# Designing a minibinder for a BMC domain-containing protein

The target is a bacterial microcompartment (BMC) domain-containing protein from Bacillota, and its sequence here may represent a single domain.

Target sequence: MKSIGFVELNSIAKGVEVADQMLKTANVELIFSTATCPGKYIILIHGDVTSVENSIKVAKEIGSEFIIDDLMIPNVDEQIFPALLGTTNIEQIHAIGVIESLSMASLIVAADVCIKKSDVKLLELRLGSGIGGKSYFIVTGDVAAVRASIEVGIDIIKDTGNLVYYTVIPSPHKNLKKVLL

The site includes a strand running from target Ile68 to Ile73, the loop that follows it, and helical surfaces around Ala105 to Lys117 and Val152 to Thr160. The binder is a helical miniprotein of 64 residues that starts without a reliable placement on the target.

Starting binder: RAFRVSPEYREHLLELVKAGIREFRERGDEEKARRFEELYRRAENVKTYREWFRVYREARRLLR

Predicted starting complex, target first:
């Protein structure tokens, strides 16, 4: 039970309806189902590949023209869940890397790939944060690993035209590290 | 290489596209089946996560 399904909708009311039907259609766990900026609704489910695929199929059928994007990642890295839920258990921050994107689906893929391909830890993964509805993730590790992970992440996202900005901070100020923990 | 698509991601894409071929052939939609066959050839040649995501998005949209 390691696959995630993600659905992004441009209607809150339709999103609530879709989430209900996704849960009724297959044996999946609802990780979140929430409105986010600007006026979007996002749904994350977790379960075996077949159940997640069946739920997404129903979501696309019911959500119709309101579906902005959908995603399934088989065998997703376990770090994705605490980073999304704000429950990360990381004891120490070294170098940090940040990627900011307008696209939620490409950002989730980038985050999973970054943490699977480089020796970094995922501190945070936020979807549709604040005014403007931008999304971002933050990784930490030694500077070489962070730079390598950010290169992979921006390569995935830049082809979509949704990359906002990225940064690598090799030696963050101690007070910044406290806030990010 | 950090940019090289993992076997897990590659296999997921190939299975998605194969499922699309089977589904639309069974429905008699030869046009969509042929488009999925073209996607399958592209999926077989994917080397990077960038290429993977581009083909993946096309396959997901075509399944709609």

All structures and binding changes here are computed, not measured, and reflect how a structure prediction model rates each variant's interface. Each round makes one or more substitutions in the parent sequence, the best binder up to that point, and is compared with it.

## Round 1

What does Arg54Gly do in the binder's third helix?

Prediction: Computed binding goes down, and the parent sequence stays. Neither version settles on the target, so contacts cannot explain the drop. Glycine removes a charged side chain and tends to loosen helices, and either effect could contribute.

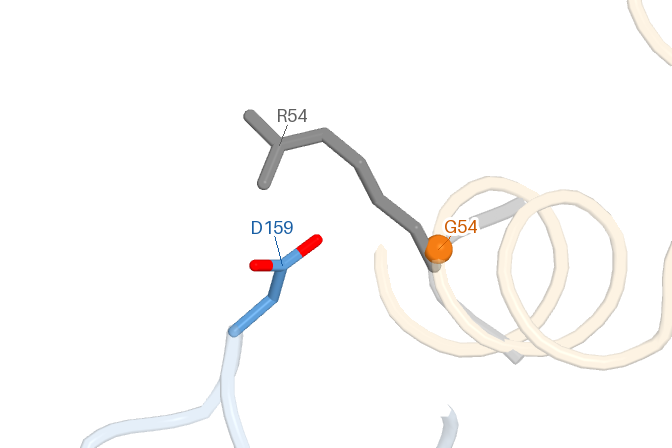
Arg54Gly is shown with the old side chain in gray, the new residue in orange and target Asp159 in blue. Here and below, any dashes link polar atoms that lie close in one sampled model; the text follows the consensus of the predictions, so the two can differ.

## Round 2

How does Ala2Ser, in the binder's opening loop, affect binding?

Prediction: Expected binding is about the same, so Ala2 remains. Serine adds a small hydroxyl group that could form a hydrogen bond, but the binder's placement is still uncertain.

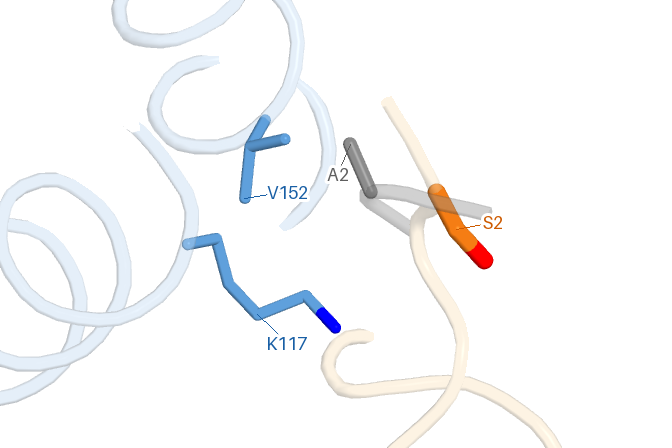
Ala2Ser is shown with target Lys117 and Val152.

## Round 3

What happens with His12Trp in the binder's first helix?

Prediction: The substitution is expected to help, and it enters the parent sequence. With histidine the binder has no dependable position, whereas Trp12 rests against target Met72, Ile73 and Pro74. The broad indole ring probably suits this nonpolar patch at the end of the strand better than the smaller, more polar histidine.

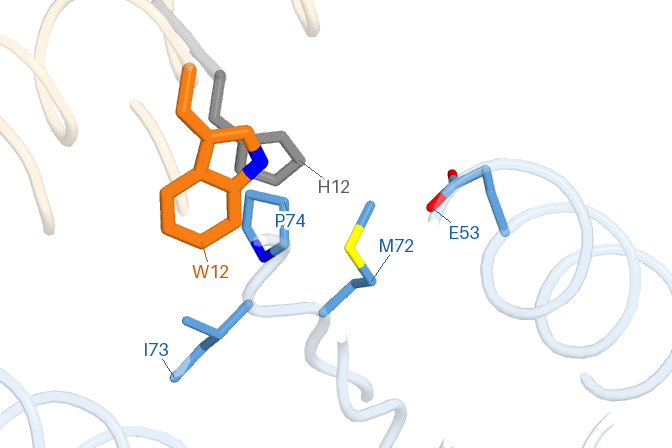
His12Trp is shown with target Glu53, Met72, Ile73 and Pro74.

## Round 4

What is the effect of Phe53Tyr in the binder's third helix?

Prediction: Computed binding goes up, and Tyr53 is carried forward alongside Trp12. Both rings lie against target Ser106, Val109, Ile156 and Thr160, but tyrosine also forms a hydrogen bond to the Ser106 backbone. Adding a polar contact while keeping the packing likely explains the gain, which comes even though binder Arg64 loses a salt bridge to target Asp70.

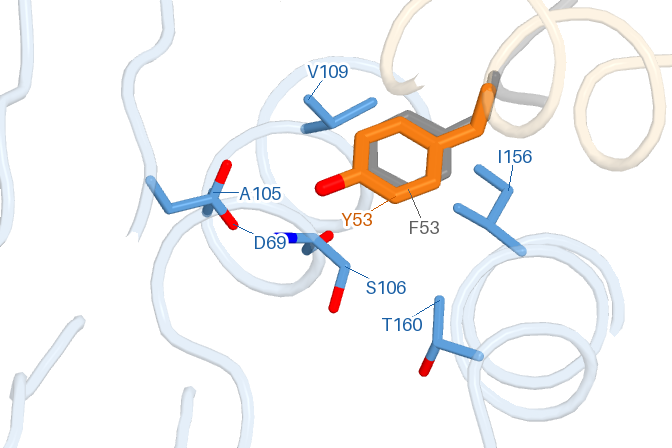
Phe53Tyr is shown with target Asp69, Ala105, Ser106, Val109, Ile156 and Thr160.

## Round 5

How does the binder respond to Ser6Asp in its opening loop?

Prediction: Modelled binding falls sharply, and Ser6 stays. The serine has no lasting contact with the target, yet with aspartate the binder can no longer be placed reliably. The contacts offer no explanation, although the new charge might alter the loop in this sequence.

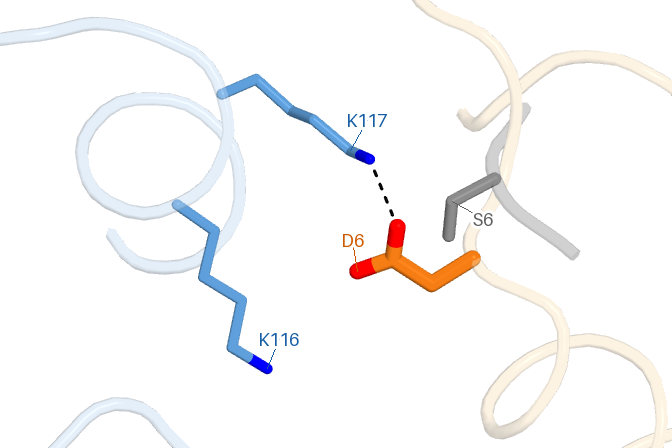
Ser6Asp is shown with target Lys116 and Lys117.

## Round 6

What do Phe3Leu in the opening loop and Arg60Lys and Leu63Gln in the third helix do together?

Prediction: They are expected to hurt badly, and none is kept. In the parent sequence, Phe3 lies against target Glu151, Val152 and Asp155. Binder Arg60 forms a salt bridge with target Asp70 and a backbone hydrogen bond with target Lys60, despite their like charges, while binder Leu63 only grazes that lysine. The variant has no well-defined position on the target, and the loss cannot be assigned to one substitution.

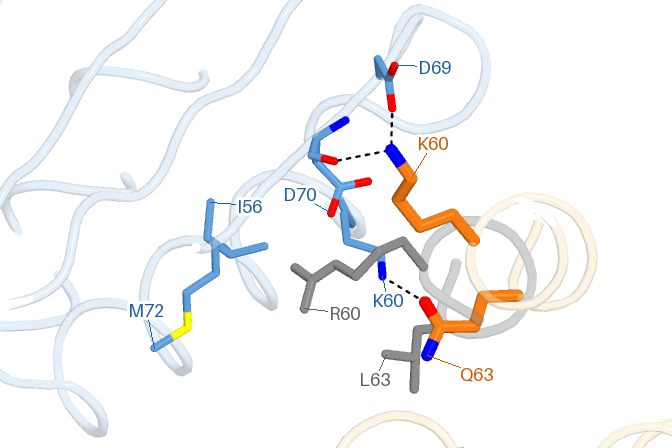
Arg60Lys and Leu63Gln are shown with target Ile56, Lys60, Asp69, Asp70 and Met72.

## Round 7

What follows from combining Phe3Glu, Tyr56Met and Arg60Lys?

Prediction: Computed binding drops a long way, leaving the parent sequence unchanged. Binder Glu3 keeps contact with target Val152 and gains a salt bridge to Lys117. In the third helix, binder Tyr56 sits against target Leu71 and hydrogen-bonds to the Met72 backbone, whereas its methionine replacement only brushes Met72. Binder Lys60 moves its salt bridge from target Asp70 to Asp69.

The binder also shifts: its Tyr9 and Trp12 find new contacts, but its Glu8 loses those with target Asn75 and Lys116. Losing the tyrosine's hold on the strand may matter, though this round does not isolate it.

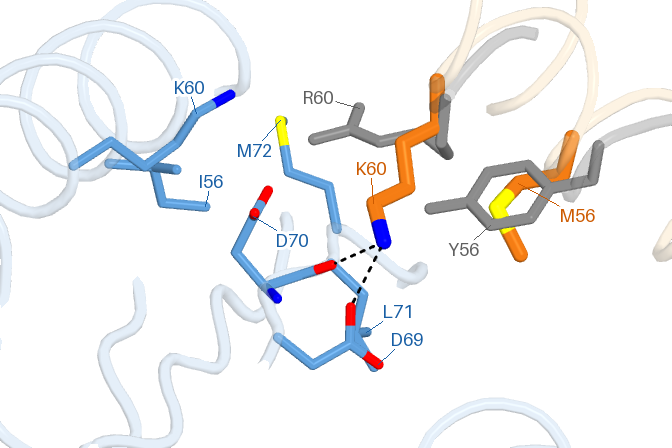
Arg60Lys and Tyr56Met are shown with target Ile56, Lys60, Asp69, Asp70, Leu71 and Met72.

## Round 8

What does Arg60Lys do by itself?

Prediction: A large decrease in binding is expected, so Arg60 stays. Arginine pairs with target Asp70 and hydrogen-bonds with target Lys60, while lysine pairs with Asp69 and bonds to the Asp70 backbone. Elsewhere, binder Arg57 loses its own salt bridge to target Asp69, and binder Trp12 loses contact with target Ile73. In this parent sequence, lysine may be taking its neighbor's partner, so conserving charge does not conserve the contact network.

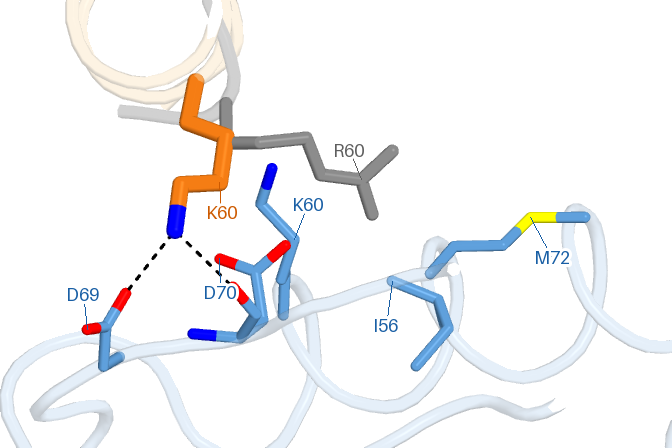
Arg60Lys is shown with target Ile56, Lys60, Asp69, Asp70 and Met72.

## Round 9

How does Lys18Arg in the binder's first helix fare?

Prediction: Computed binding holds roughly steady, and Lys18 remains. Neither side chain makes a persistent target contact, which probably explains why exchanging these positive residues matters little.

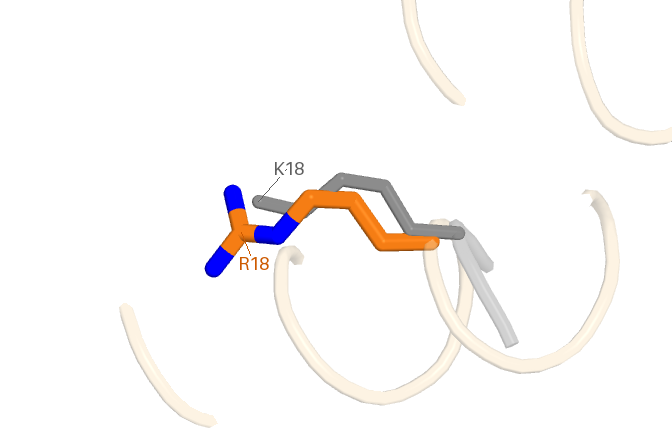
Lys18Arg is shown with no target residue near enough to draw.

## Round 10

What happens with Arg57Tyr in the binder's third helix?

Prediction: It is expected to hurt greatly and is not adopted. Arg57 forms a salt bridge with target Asp69, which neutral tyrosine cannot reproduce, and the variant's placement becomes uncertain. A long, positive side chain appears to suit this acidic part of the site.

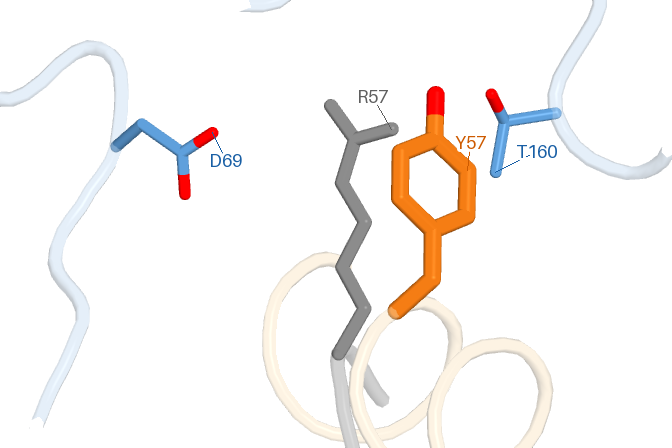
Arg57Tyr is shown with target Asp69 and Thr160.

## Round 11

What is the effect of Arg50Leu, also in the third helix?

Prediction: Computed binding goes down steeply, and Arg50 stays. Arginine lies against target Asp155 and Asp159, forming a salt bridge with Asp155 although the positive Lys158 is close. Leucine touches both aspartates and adds target Ile156, but cannot form the bridge.

The binder shifts, with its Phe3 leaving target Glu151 and Asp155 for Val113, Lys116 and Lys117, and its Glu8 losing a hydrogen bond to target Asn75. Here the new packing apparently fails to repay the lost polar contacts.

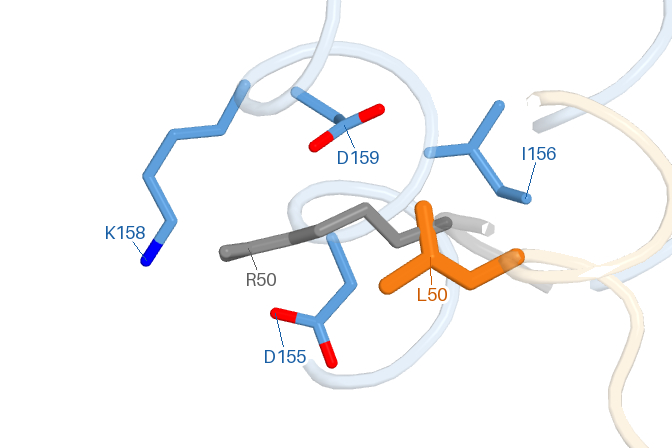
Arg50Leu is shown with target Asp155, Ile156, Lys158 and Asp159.

## Round 12

What does Arg64Lys do at the binder's C-terminus?

Prediction: There is little change in expected binding, and Arg64 is retained. Arginine touches target Ile67 and hydrogen-bonds to its backbone, but also sits near the positive target Lys60. Lysine makes no steady contact. The lost attraction and relieved repulsion may cancel, or this end of the chain may simply contribute little.

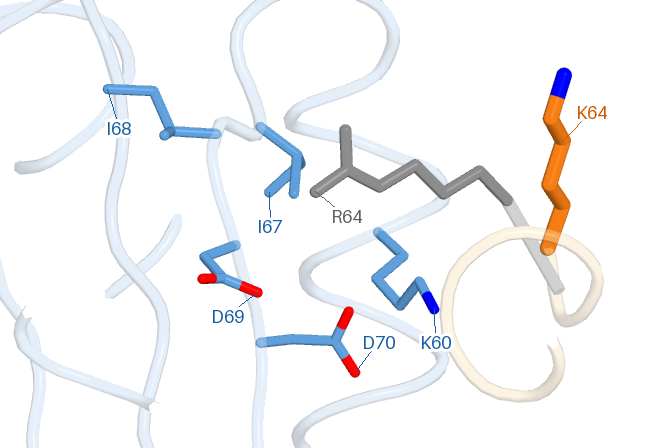
Arg64Lys is shown with target Lys60, Ile67, Ile68, Asp69 and Asp70.

## Round 13

How do Ala2Asn, Arg57Gln and Leu63Val fare together?

Prediction: Modelled binding is far weaker, and the parent sequence stands. Before the change, binder Ala2 makes a backbone hydrogen bond with target Lys117, binder Arg57 pairs with target Asp69, and binder Leu63 lightly touches target Lys60. Afterward the binder has no reliable placement. Losing the charge at position 57 would fit round 10, but the other substitutions may share responsibility.

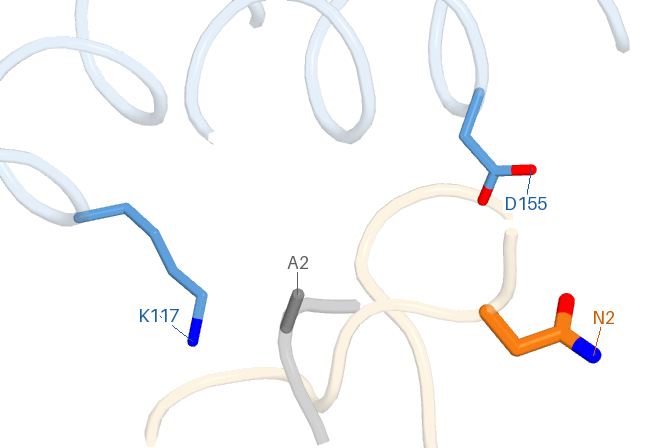
Ala2Asn is shown with target Lys117 and Asp155, with the variant laid onto the parent's pose.

## Round 14

What follows from Glu8Asp in the binder's first helix?

Prediction: The substitution is expected to hurt severely, so Glu8 stays. Glutamate hydrogen-bonds to target Asn75 and forms a salt bridge with target Lys116, while the aspartate variant finds no definite position. Aspartate has the same charge but is one carbon shorter, which suggests that reach matters here.

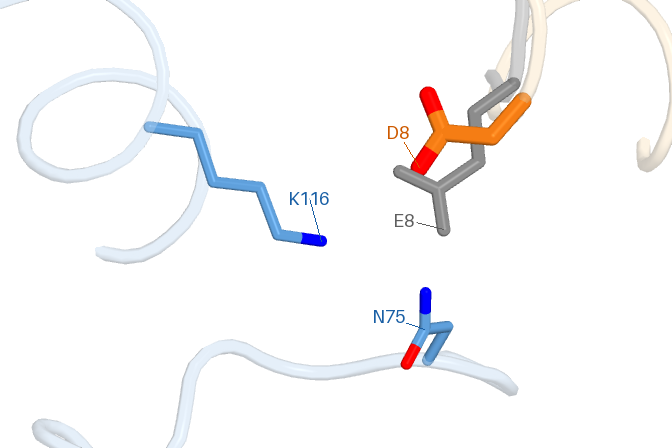
Glu8Asp is shown with target Asn75 and Lys116.

## Round 15

What do Ser6Asp, Arg50Val and Arg60Lys do together?

Prediction: Computed binding goes up, and all three are kept. Binder Asp6 just reaches target Asn75, where serine had no steady contact. Binder Val50 gives up arginine's salt bridge and lies against target Asp155, Ile156 and Asp159. Binder Lys60 trades the salt bridge with target Asp70 for one with Asp69 and a hydrogen bond to the Asp70 backbone. As the binder shifts, its Phe3 moves onto target Val113, Lys116 and Lys117, and its Glu8 loses the bridge to Lys116.

Ser6Asp and Arg60Lys each lower computed binding sharply on their own, and Arg50Val is never tested alone, so the credit belongs to the combination. The shifted position may accommodate them better. However, Arg50Leu gives similar packing with the opposite outcome, so contacts do not fully explain the gain.

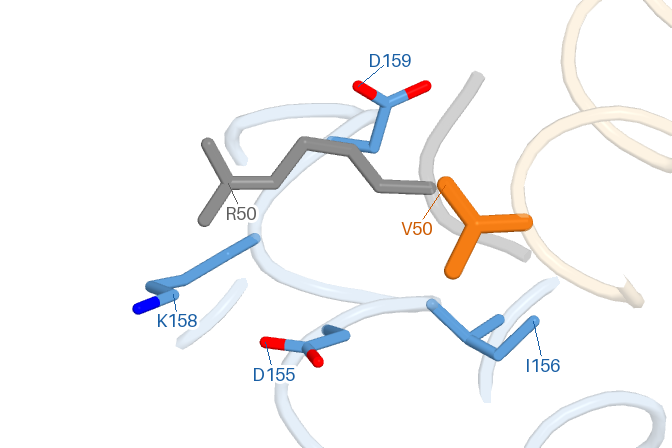
Arg50Val is shown with target Asp155, Ile156, Lys158 and Asp159.

## The resulting design

The best design carries Ser6Asp, His12Trp, Arg50Val, Phe53Tyr and Arg60Lys. Its predicted binding is far better than that of the starting binder, and its interface is modelled with confidence.

Final binder: RAFRVDPEYREWLLELVKAGIREFRERGDEEKARRFEELYRRAENVKTYVEWYRVYREAKRLLR

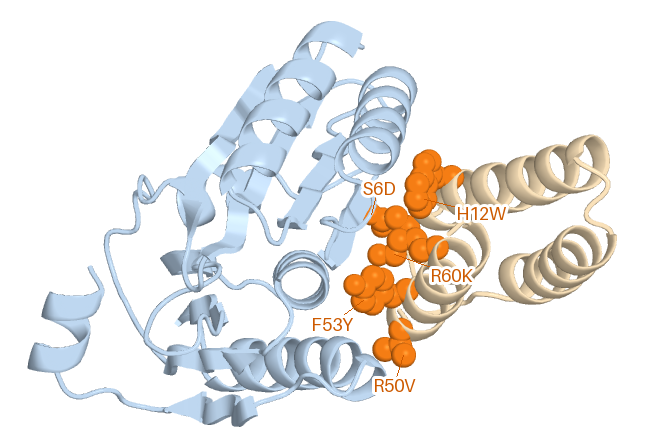
The final complex is shown with the target in pale blue, the binder in pale orange and the side chains that differ from the start as orange spheres.

## What this target wants from a binder

The predictions favor aromatic side chains that both pack and form hydrogen bonds. Binder Trp12 covers target Met72 and Pro74 and bonds to Glu53, while binder Tyr53 sits among target Val109, Ile156 and Thr160 and bonds to the Ser106 backbone. Other rings take part without having been tested singly: binder Phe3 and Tyr49 touch target Val113, binder Tyr9 lies along target Ile73 to Asn75, and binder Tyr56 bonds to the target Met72 backbone.

They also favor positive side chains on the third helix facing the target's acids. In the final design, binder Arg54 and Arg57 pair with target Asp159, and binder Lys60 pairs with target Asp69. Conservative swaps at binder positions 18 and 64 make little computed difference.

In the sequences tested, the predictions disfavor glycine at binder position 54, loss of charge at 57, leucine at 50 and a shorter acid at 8. They favor Asp6 and Lys60 only as a set with Val50, so those substitutions are best carried together.